Nanobody substitutions against the UPF0223 protein lmo1058

The starting design was a 121-residue nanobody modelled against a helical patch and nearby loops of the bacterial UPF0223 protein lmo1058. All structures and binding outcomes here are predictions, with no affinity experiment behind them.

Target sequence: MEYSYPLNPDWTTEEMTIVVQFLEAIERAYEKGIDTLELKEKYRAFKQVVPAKGEEKRIGIDFEKASGYSAYKVMQLVKNATTSKIKMQP

Starting nanobody: EVQLVESGGGLVQPGGSLRLSCAASGFTFSDYMMGWFRQAPGQEREFVAAIYSVGGDTDYSDSAEGRFTISRDNAKNTVYLQMNSLKPEDTGVYFCARRGTPGGGGGGLVWGQGTQVTVSS

Here is the predicted structure of the unmutated complex.
């Protein structure tokens, strides 16, 4: 990993861990794939830390700029997908 | 040993109802998100519903929304799928699934054996 996660310094350690776990799930969706239930679970926890859509979008954009991975595209696939595993193309 | 055992499937007429059960053992049931998938002949398993471990929130496929209800009873280690307004398109084998363990030997979803649901007049 050659980039930094776009983290808010005002988050508690627990909140930061939840957000990092979600961003790591996005990485796994692009790299090896991730099961659909796990990705849904990580996103739900992330939304409890980041309920506002604007902040979620900003984090996703900043993360994509740093990593090349789009949280937005992954979550669009998950919302519309019926498969048991999510695997993105680069 | 993790085990998921589905029951409650059967033959029902269109418009009918069925309640599926999934008895779980071999893990701390209340810690895990659970789900239901289904598989029609010649098709891949498709997502139907999920219930989260904390808070009891649920998530449904478009085809299930408004007709199916997932629930859980942590005291009985059981997850349920109440299926109402059944259609022939709902015919298939219904599988209970537990969320996989990240990065561990568990890898992917854990599956039950399935229970057959047939909706036919």
């Amino acid at each position: 990993m050659e980039y930094s996660y776009p983290l808010n310094p005002d988050w508690t350690t627990e909140e930061m861990t939840i957000v990092v776990q979600f961003l790591e799930a996005i990485e796994r969706a692009y790299e090896k794939g991730i099961d659909t239930l796990e990705l849904k679970e990580k996103y739900r926890a992330f939304k409890q830390v980041v309920p506002a859509k604007g902040e979620e979008k900003r984090i996703g954009i900043d993360f994509e700029k740093a990593s090349g991975y789009s949280a937005y595209k992954v979550m669009q696939l998950v919302k519309n997908a019926t498969t048991s595993k999510i695997k993105m193309q680069p | 040993e993790v085990q998921l055992v589905e029951s409650g499937g059967g033959l029902v007429q269109p418009g009918g109802s069925l309640r599926l059960s999934c008895a779980a053992s071999g893990f701390t049931f209340s810690d895990y998100m659970m789900g239901w998938f289904r598989q029609a002949p010649g098709q891949e398993r498709e997502f139907v519903a999920a219930i989260y471990s904390v808070g009891g929130d649920t998530d449904y496929s478009d085809s299930a929304e408004g007709r199916f209800t997932i629930s859980r009873d942590n005291a009985k280690n059981t997850v349920y799928l109440q299926m109402n307004s059944l259609k022939p398109e709902d015919t298939g084998v219904y599988f209970c699934a537990r969320r996989g363990t990240p990065g561990g030997g568990g890898g992917g979803l854990v599956w039950g054996q399935g229970t057959q649901v047939t909706v036919s007049s």

Numbering runs sequentially along each chain rather than by an antibody scheme, and residues belong to the binder unless marked as the target's.

Met33 in CDR1 lay against target Leu37, Lys40 and Glu41. In CDR2, Tyr52 covered target Lys40, Glu41 and Arg44, while Asp57 and Asp59 formed salt bridges with target Arg44 and Lys40, respectively. In CDR3, Arg99 paired with target Glu41, Pro102 met target Glu38, and Leu109 touched target Asp35, Leu37 and Ser84. Framework residues Phe37, Glu46, Phe47 and Trp111 lined the target loop bearing Thr82 and Ser84. This design was the first incumbent, the running best from which each mutant was made and against which it was judged.

1. D57Y, A97Y and L109N gave a large predicted loss. Tyrosine removed the charge that Asp57 had offered target Arg44, while a bulky ring at 97 and a polar amide at 109 replaced aliphatic groups near target Leu37. The mutant could not be placed reliably, so its contacts were unknown.

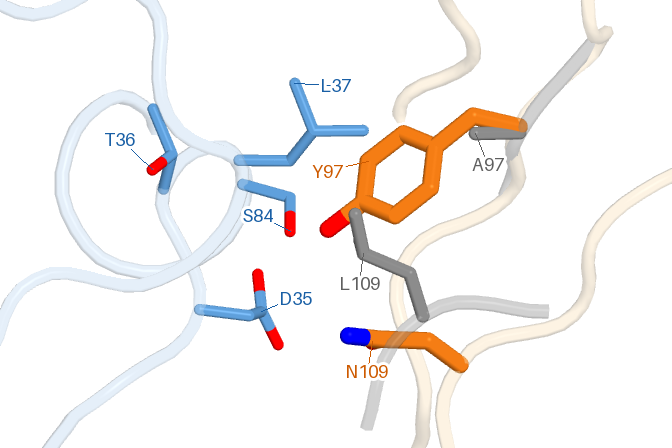
L109N and A97Y, overlaid on the incumbent's pose, with old side chains gray, new ones orange, and target Asp35, Leu37 and Ser84 blue. These views use one predicted model apiece and draw its polar contacts as dashes; some don't hold up in repeat predictions, and the text doesn't count them.

2. M33A, V54I and R99G also produced a large predicted loss. Met33 and Arg99 had both rested on target Leu37 and Glu41, and Val54 in CDR2 had shared a backbone hydrogen bond with target Arg44. No dependable pose emerged. Deleting the Arg99 salt bridge was a plausible cost, though it was not isolated.

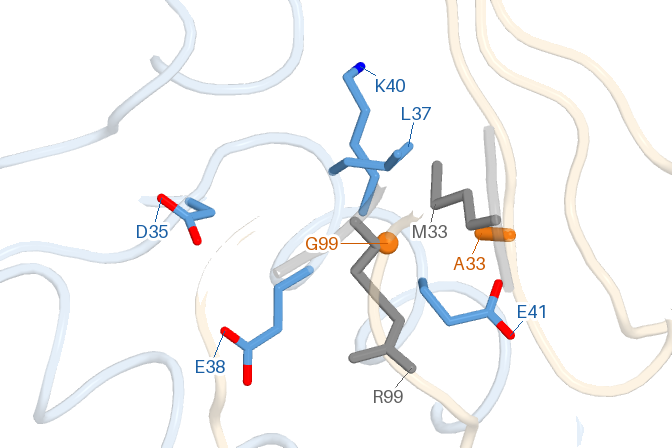
M33A and R99G beside target Leu37, Glu38, Lys40 and Glu41.

3. With M33Y, R99H and P102A, predicted binding fell sharply. Histidine is shorter than arginine and mostly neutral, so it probably could not sustain the pairing with target Glu41. A rigid ring at 33 may also have crowded the helix, but the binding geometry was too uncertain to tell.

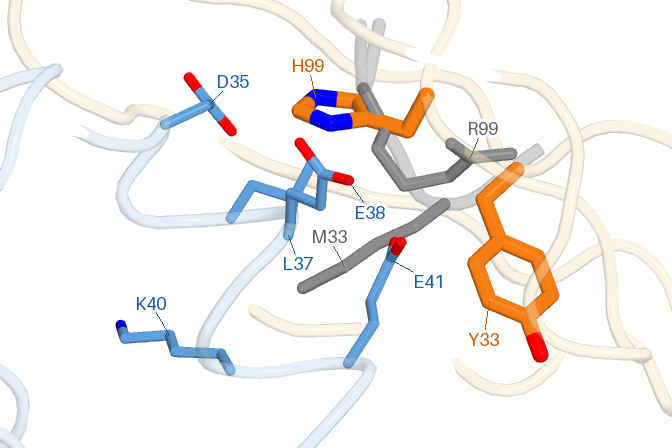
R99H and M33Y facing target Leu37, Glu38 and Glu41.

4. A large predicted loss followed G55A, D59N and G100P. Asparagine removed the charge that had paired with target Lys40. Gly55 and Gly100 had only grazed target Arg44 and Asp35, respectively, but replacing them may have restricted the shapes of CDR2 and CDR3. No settled pose was available to check either idea.

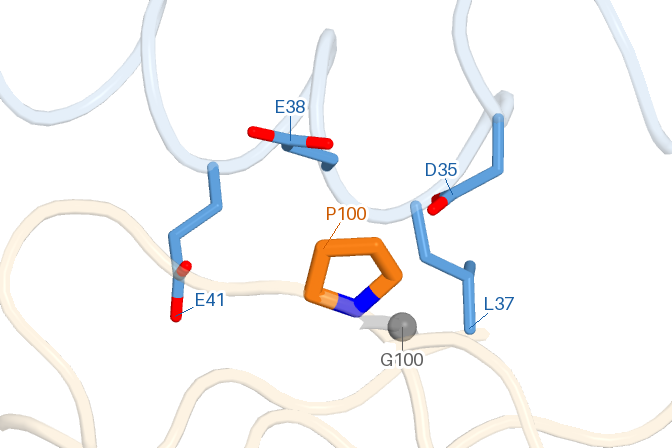
G100P, superimposed on the incumbent's pose, near target Asp35, Leu37 and Glu38.

5. G35M, Y52M and P102H came out as a large predicted loss. The mutant gave up the aromatic ring spanning target Lys40, Glu41 and Arg44, changed the residue against target Glu38, and added bulk where Gly35 of CDR1 had skimmed target Leu37. Its placement was unresolved, as was each substitution's share of the loss.

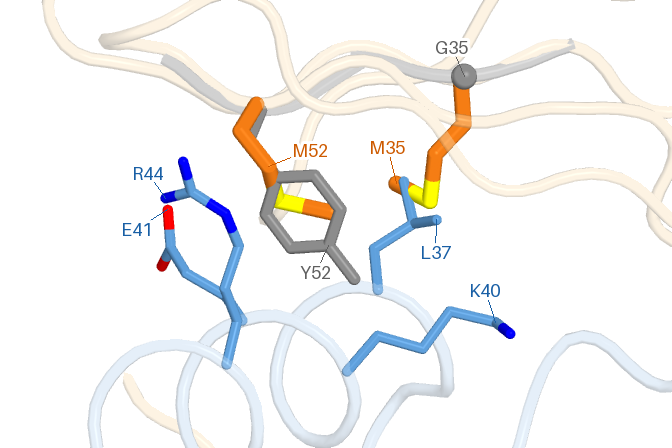
Y52M and G35M, set onto the incumbent's pose, with target Leu37, Lys40, Glu41 and Arg44.

6. For M33I, P102G and L109I, the prediction was a large loss. Met33 and Leu109 had both contacted target Leu37, and Pro102 had leaned on target Glu38. Isoleucine is still hydrophobic but branches close to the backbone, which may have fitted poorly. Without a credible complex, contacts could not explain the result.

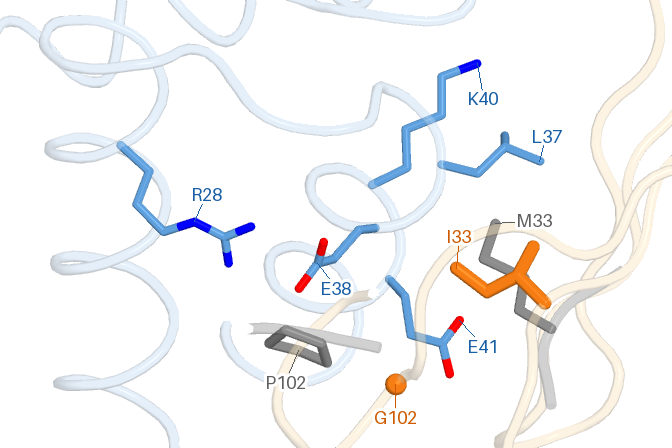
M33I and P102G alongside target Leu37, Glu38, Lys40 and Glu41.

7. G35N, A50L and G55D led to a large predicted loss. Gly35 and Ala50 had made only glancing contact with target Leu37, as had Gly55 with target Arg44. These small residues may have been leaving room for the target helix, although the mutant yielded no trustworthy arrangement to confirm it.

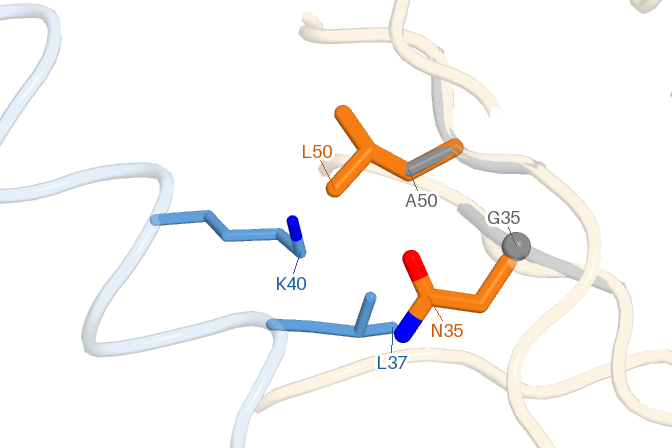
A50L and G35N, overlaid on the incumbent's pose, near target Leu37 and Lys40.

8. S53Y, G55F and D57Y brought a steep predicted loss. Ser53 and Gly55 had sat at the fringes of target Glu41 and Arg44, and Asp57 had balanced that arginine's charge. Loading CDR2 with aromatic rings probably suited this charged surface poorly, but no new contacts could be assigned.

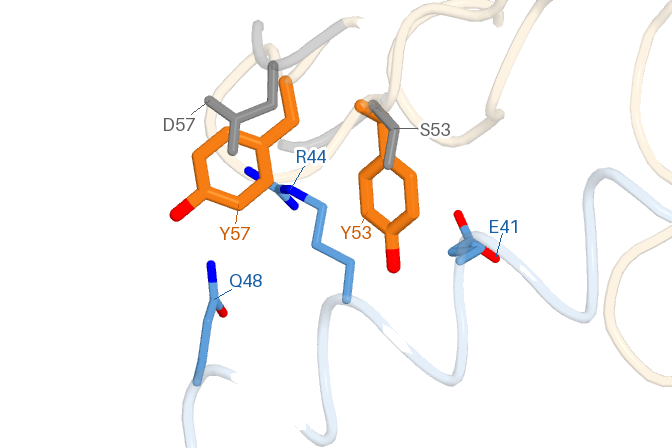
D57Y and S53Y, mapped onto the incumbent's pose, with target Glu41, Arg44 and Gln48.

9. The predicted loss from D31S, M33A and V54L was large. Asp31 in CDR1 had no lasting target contact, whereas Met33 had lain along the helix and Val54 had a backbone hydrogen bond with target Arg44. The mutant found no convincing pose, and the old contacts did not single out a cause.

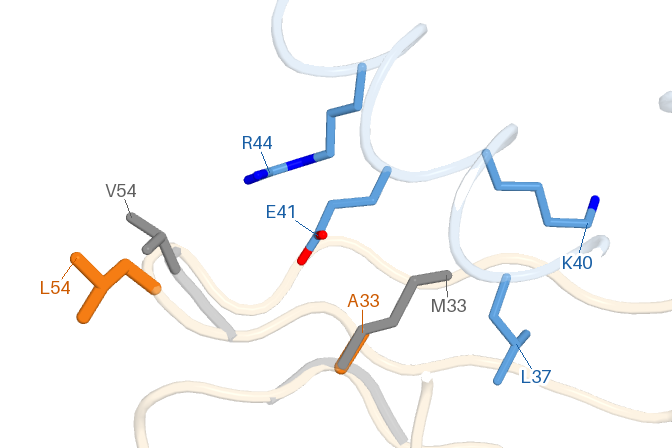
M33A and V54L, placed on the incumbent's pose, beside target Leu37, Lys40, Glu41 and Arg44.

10. M33A, Y52F and P102G gave a large predicted gain, and this mutant became the incumbent. Ala33 touched only target Glu41, Phe52 kept the tyrosine's packing partners, and Gly102 exchanged packing on target Glu38 for a backbone hydrogen bond. Ser53 gained hydrogen bonds to target Glu41, and Thr58 a backbone one with target Arg44, while Arg99 lost its packing on target Glu41 but kept the salt bridge. Smaller side chains may have let the loops settle against the helix. M33A and P102G had each appeared in losing mutants, so the combination seemed to matter.

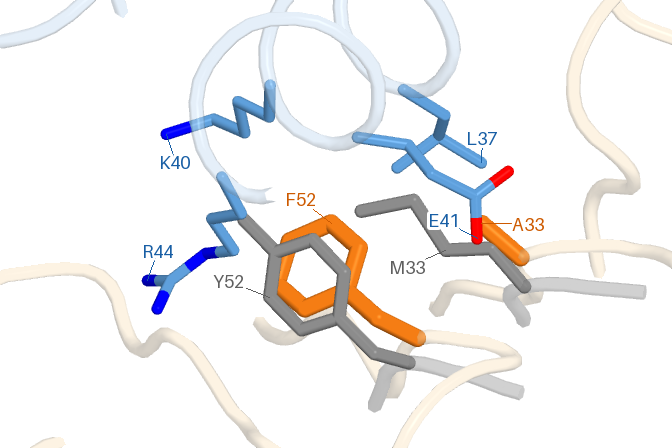
Y52F and M33A against target Leu37, Lys40, Glu41 and Arg44.

11. A50M, G105N and L109S registered a large predicted loss against the new incumbent. Met50 reached target Leu37, Lys40 and Glu41, Ser109 traded leucine's packing for hydrogen bonds to target Asp35, and Asn105 made no stable contact. Elsewhere some contacts formed, but Ala33's packing and Ser53's backbone hydrogen bond with target Glu41 disappeared, and Phe47's packing shifted from target Thr82 to target Leu37. Methionine may have wedged the interface out of register despite adding contacts of its own.

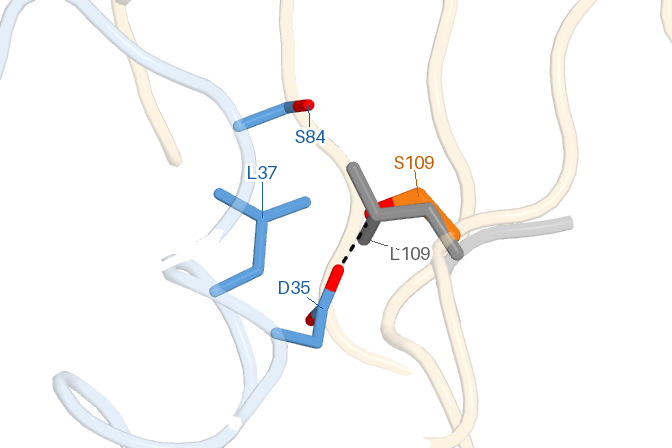
L109S beside target Asp35, Leu37 and Ser84.

12. With A97T, G108R and L109N, the predicted loss was again large. Ala97 and Gly108 had brushed target Leu37 and Asp35, respectively, and Leu109 had rested on both. More bulk and polarity in this part of CDR3 may have disturbed the fit around the target leucine, though the pose was indeterminate.

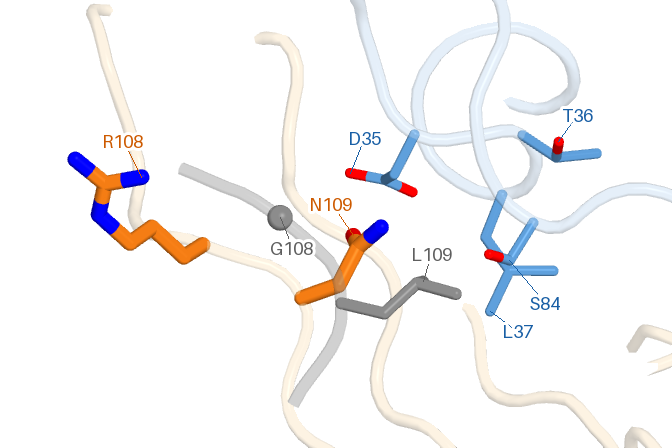
L109N and G108R, superimposed on the incumbent's pose, near target Asp35, Leu37 and Ser84.

13. V54I, G56N and L109A yielded a predicted gain and were all carried forward. Ile54 reached target Ala45, a small hydrophobic partner, where the incumbent's valine had held no steady contact. Asn56, like the glycine before it, had no regular partner, and Ala109 retained only the contact with target Asp35. Arg99 packed against target Glu41 again, while Thr58 lost its bond to target Arg44. No single substitution could be credited.

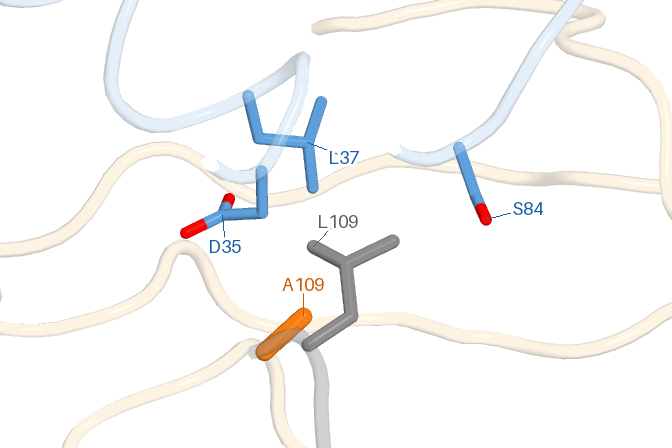
L109A with target Asp35, Leu37 and Ser84.

14. D31N, A33K and I54V resulted in a large predicted loss. Ala33 had packed and hydrogen-bonded with target Glu41, Asp31 had scarcely reached it, and Ile54 had met target Ala45. Lysine complements glutamate in charge, but it may have been too long for this spot, close to target Lys40. The mutant's orientation remained uncertain.

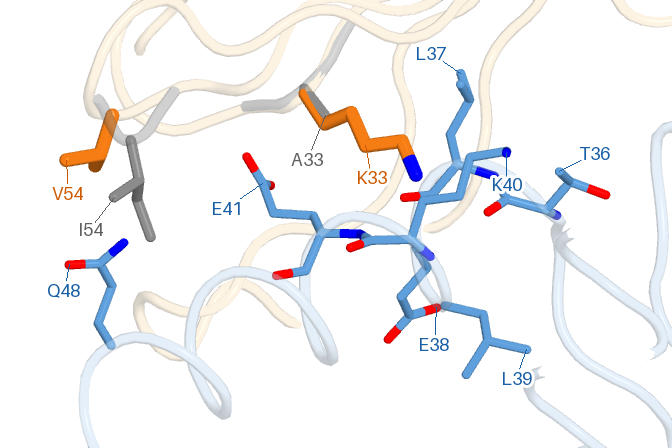
A33K and I54V, overlaid on the incumbent's pose, with target Leu37, Lys40, Glu41 and Gln48.

15. I54V, N56D and A109L left predicted binding about unchanged, and the incumbent stayed. Val54 lost touch with target Ala45, Asp56 found no steady partner, and Leu109 recovered target Leu37 and Ser84. Asp59 added a salt bridge to target Arg44 as Arg99 stopped packing on target Glu41. These changes may have offset one another, or each may have mattered little.

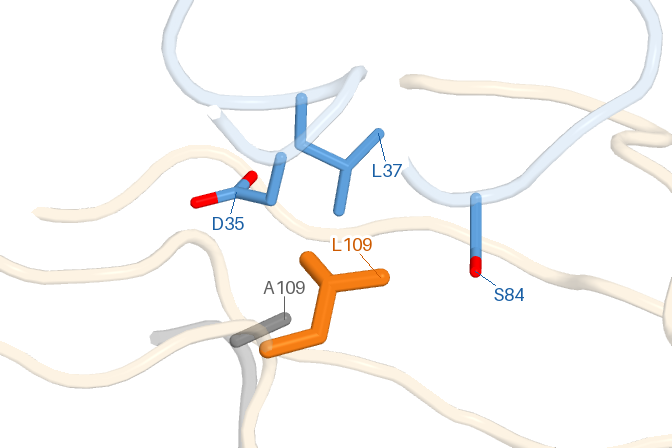
A109L next to target Asp35, Leu37 and Ser84.

16. A large predicted loss came with A33L, I54V and A109R. Long side chains replaced the alanines that had touched target Glu41 and Asp35, and no reliable complex resulted. Since I54V had been tolerated in mutant 15, crowding at 33 or the arginine at 109 seemed the likelier cause.

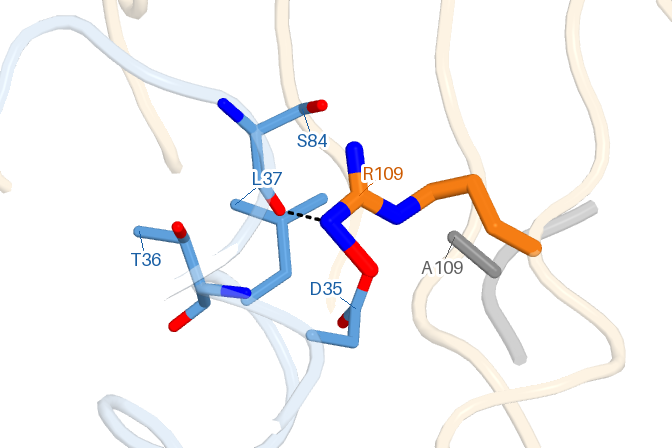
A109R near target Asp35, Thr36, Leu37 and Ser84.

17. D31S, N56D and A109L were predicted to be roughly neutral and were not kept. Ser31 remained marginal to target Glu41, Asp56 stayed unengaged, and Leu109 again extended to target Leu37 and Ser84. The shifts at Asp59 and Arg99 repeated those of mutant 15. That mutant had fared similarly with valine at 54, suggesting that the contact with target Ala45 was not decisive.

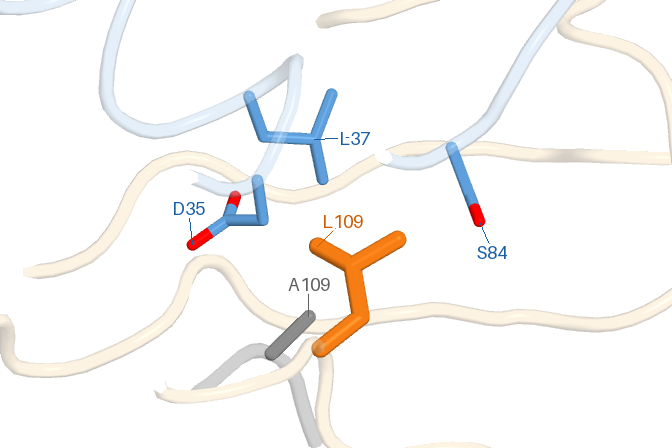
A109L facing target Asp35, Leu37 and Ser84.

18. G35Y, G102N and A109V incurred a large predicted loss. Tyrosine may have overfilled the space between Gly35 and target Leu37, while asparagine may have altered the backbone that bonded to target Glu38. Valine added branching beside target Asp35. With no well-defined pose, these remained conjectures.

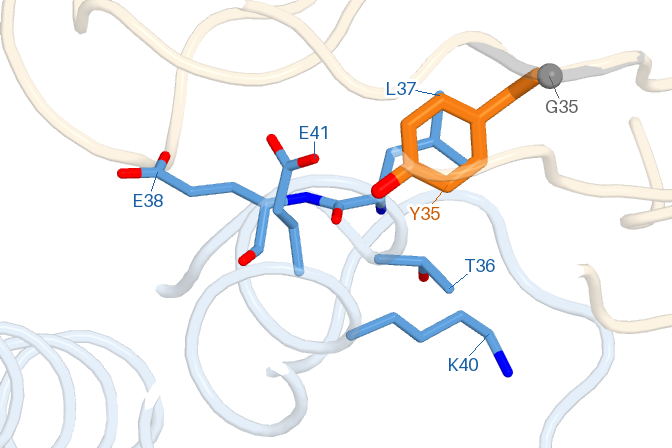
G35Y, set onto the incumbent's pose, near target Leu37, Lys40 and Glu41.

The best design overall was mutant 13, carrying M33A, Y52F, V54I, G56N, P102G and L109A. It represented a large predicted gain over the start, and its interface was modelled with moderate confidence.

Final nanobody: EVQLVESGGGLVQPGGSLRLSCAASGFTFSDYAMGWFRQAPGQEREFVAAIFSIGNDTDYSDSAEGRFTISRDNAKNTVYLQMNSLKPEDTGVYFCARRGTGGGGGGGAVWGQGTQVTVSS

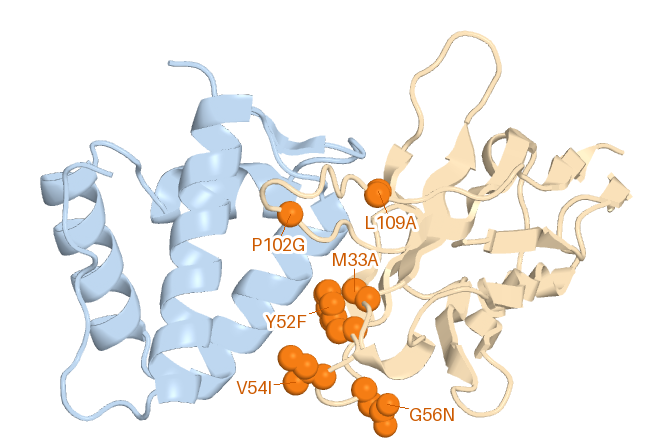
The whole final complex, with the target pale blue, the binder pale orange, and side chains that differ from the start as orange spheres.

The predictions favored a binder that matched the charges along the target helix: Asp57 for target Arg44, Asp59 for target Lys40, and Arg99 for target Glu41. Aromatic residues supplied much of the packing, with Phe52 over target Lys40 and Glu41, Phe47 at target Lys40 and Thr82, Phe37 at target Leu37 and Ser84, and Trp111 at target Ser84, although the framework positions were never varied.

Around these, the predictions favored Ala33 and Gly102 in combination with Phe52, accompanied by hydrogen bonds from Ser53 to target Glu41 and through the backbone at target Asp35 and Glu38. Isoleucine or valine served at 54, and alanine or leucine at 109. They disfavored mutants that removed a salt-bridging residue, enlarged Ala33, Gly35, Ala50, Gly55 or Ala97, or put a polar or charged side chain at 109. Because substitutions always came in groups, these preferences were better supported as combinations than as rules for single positions.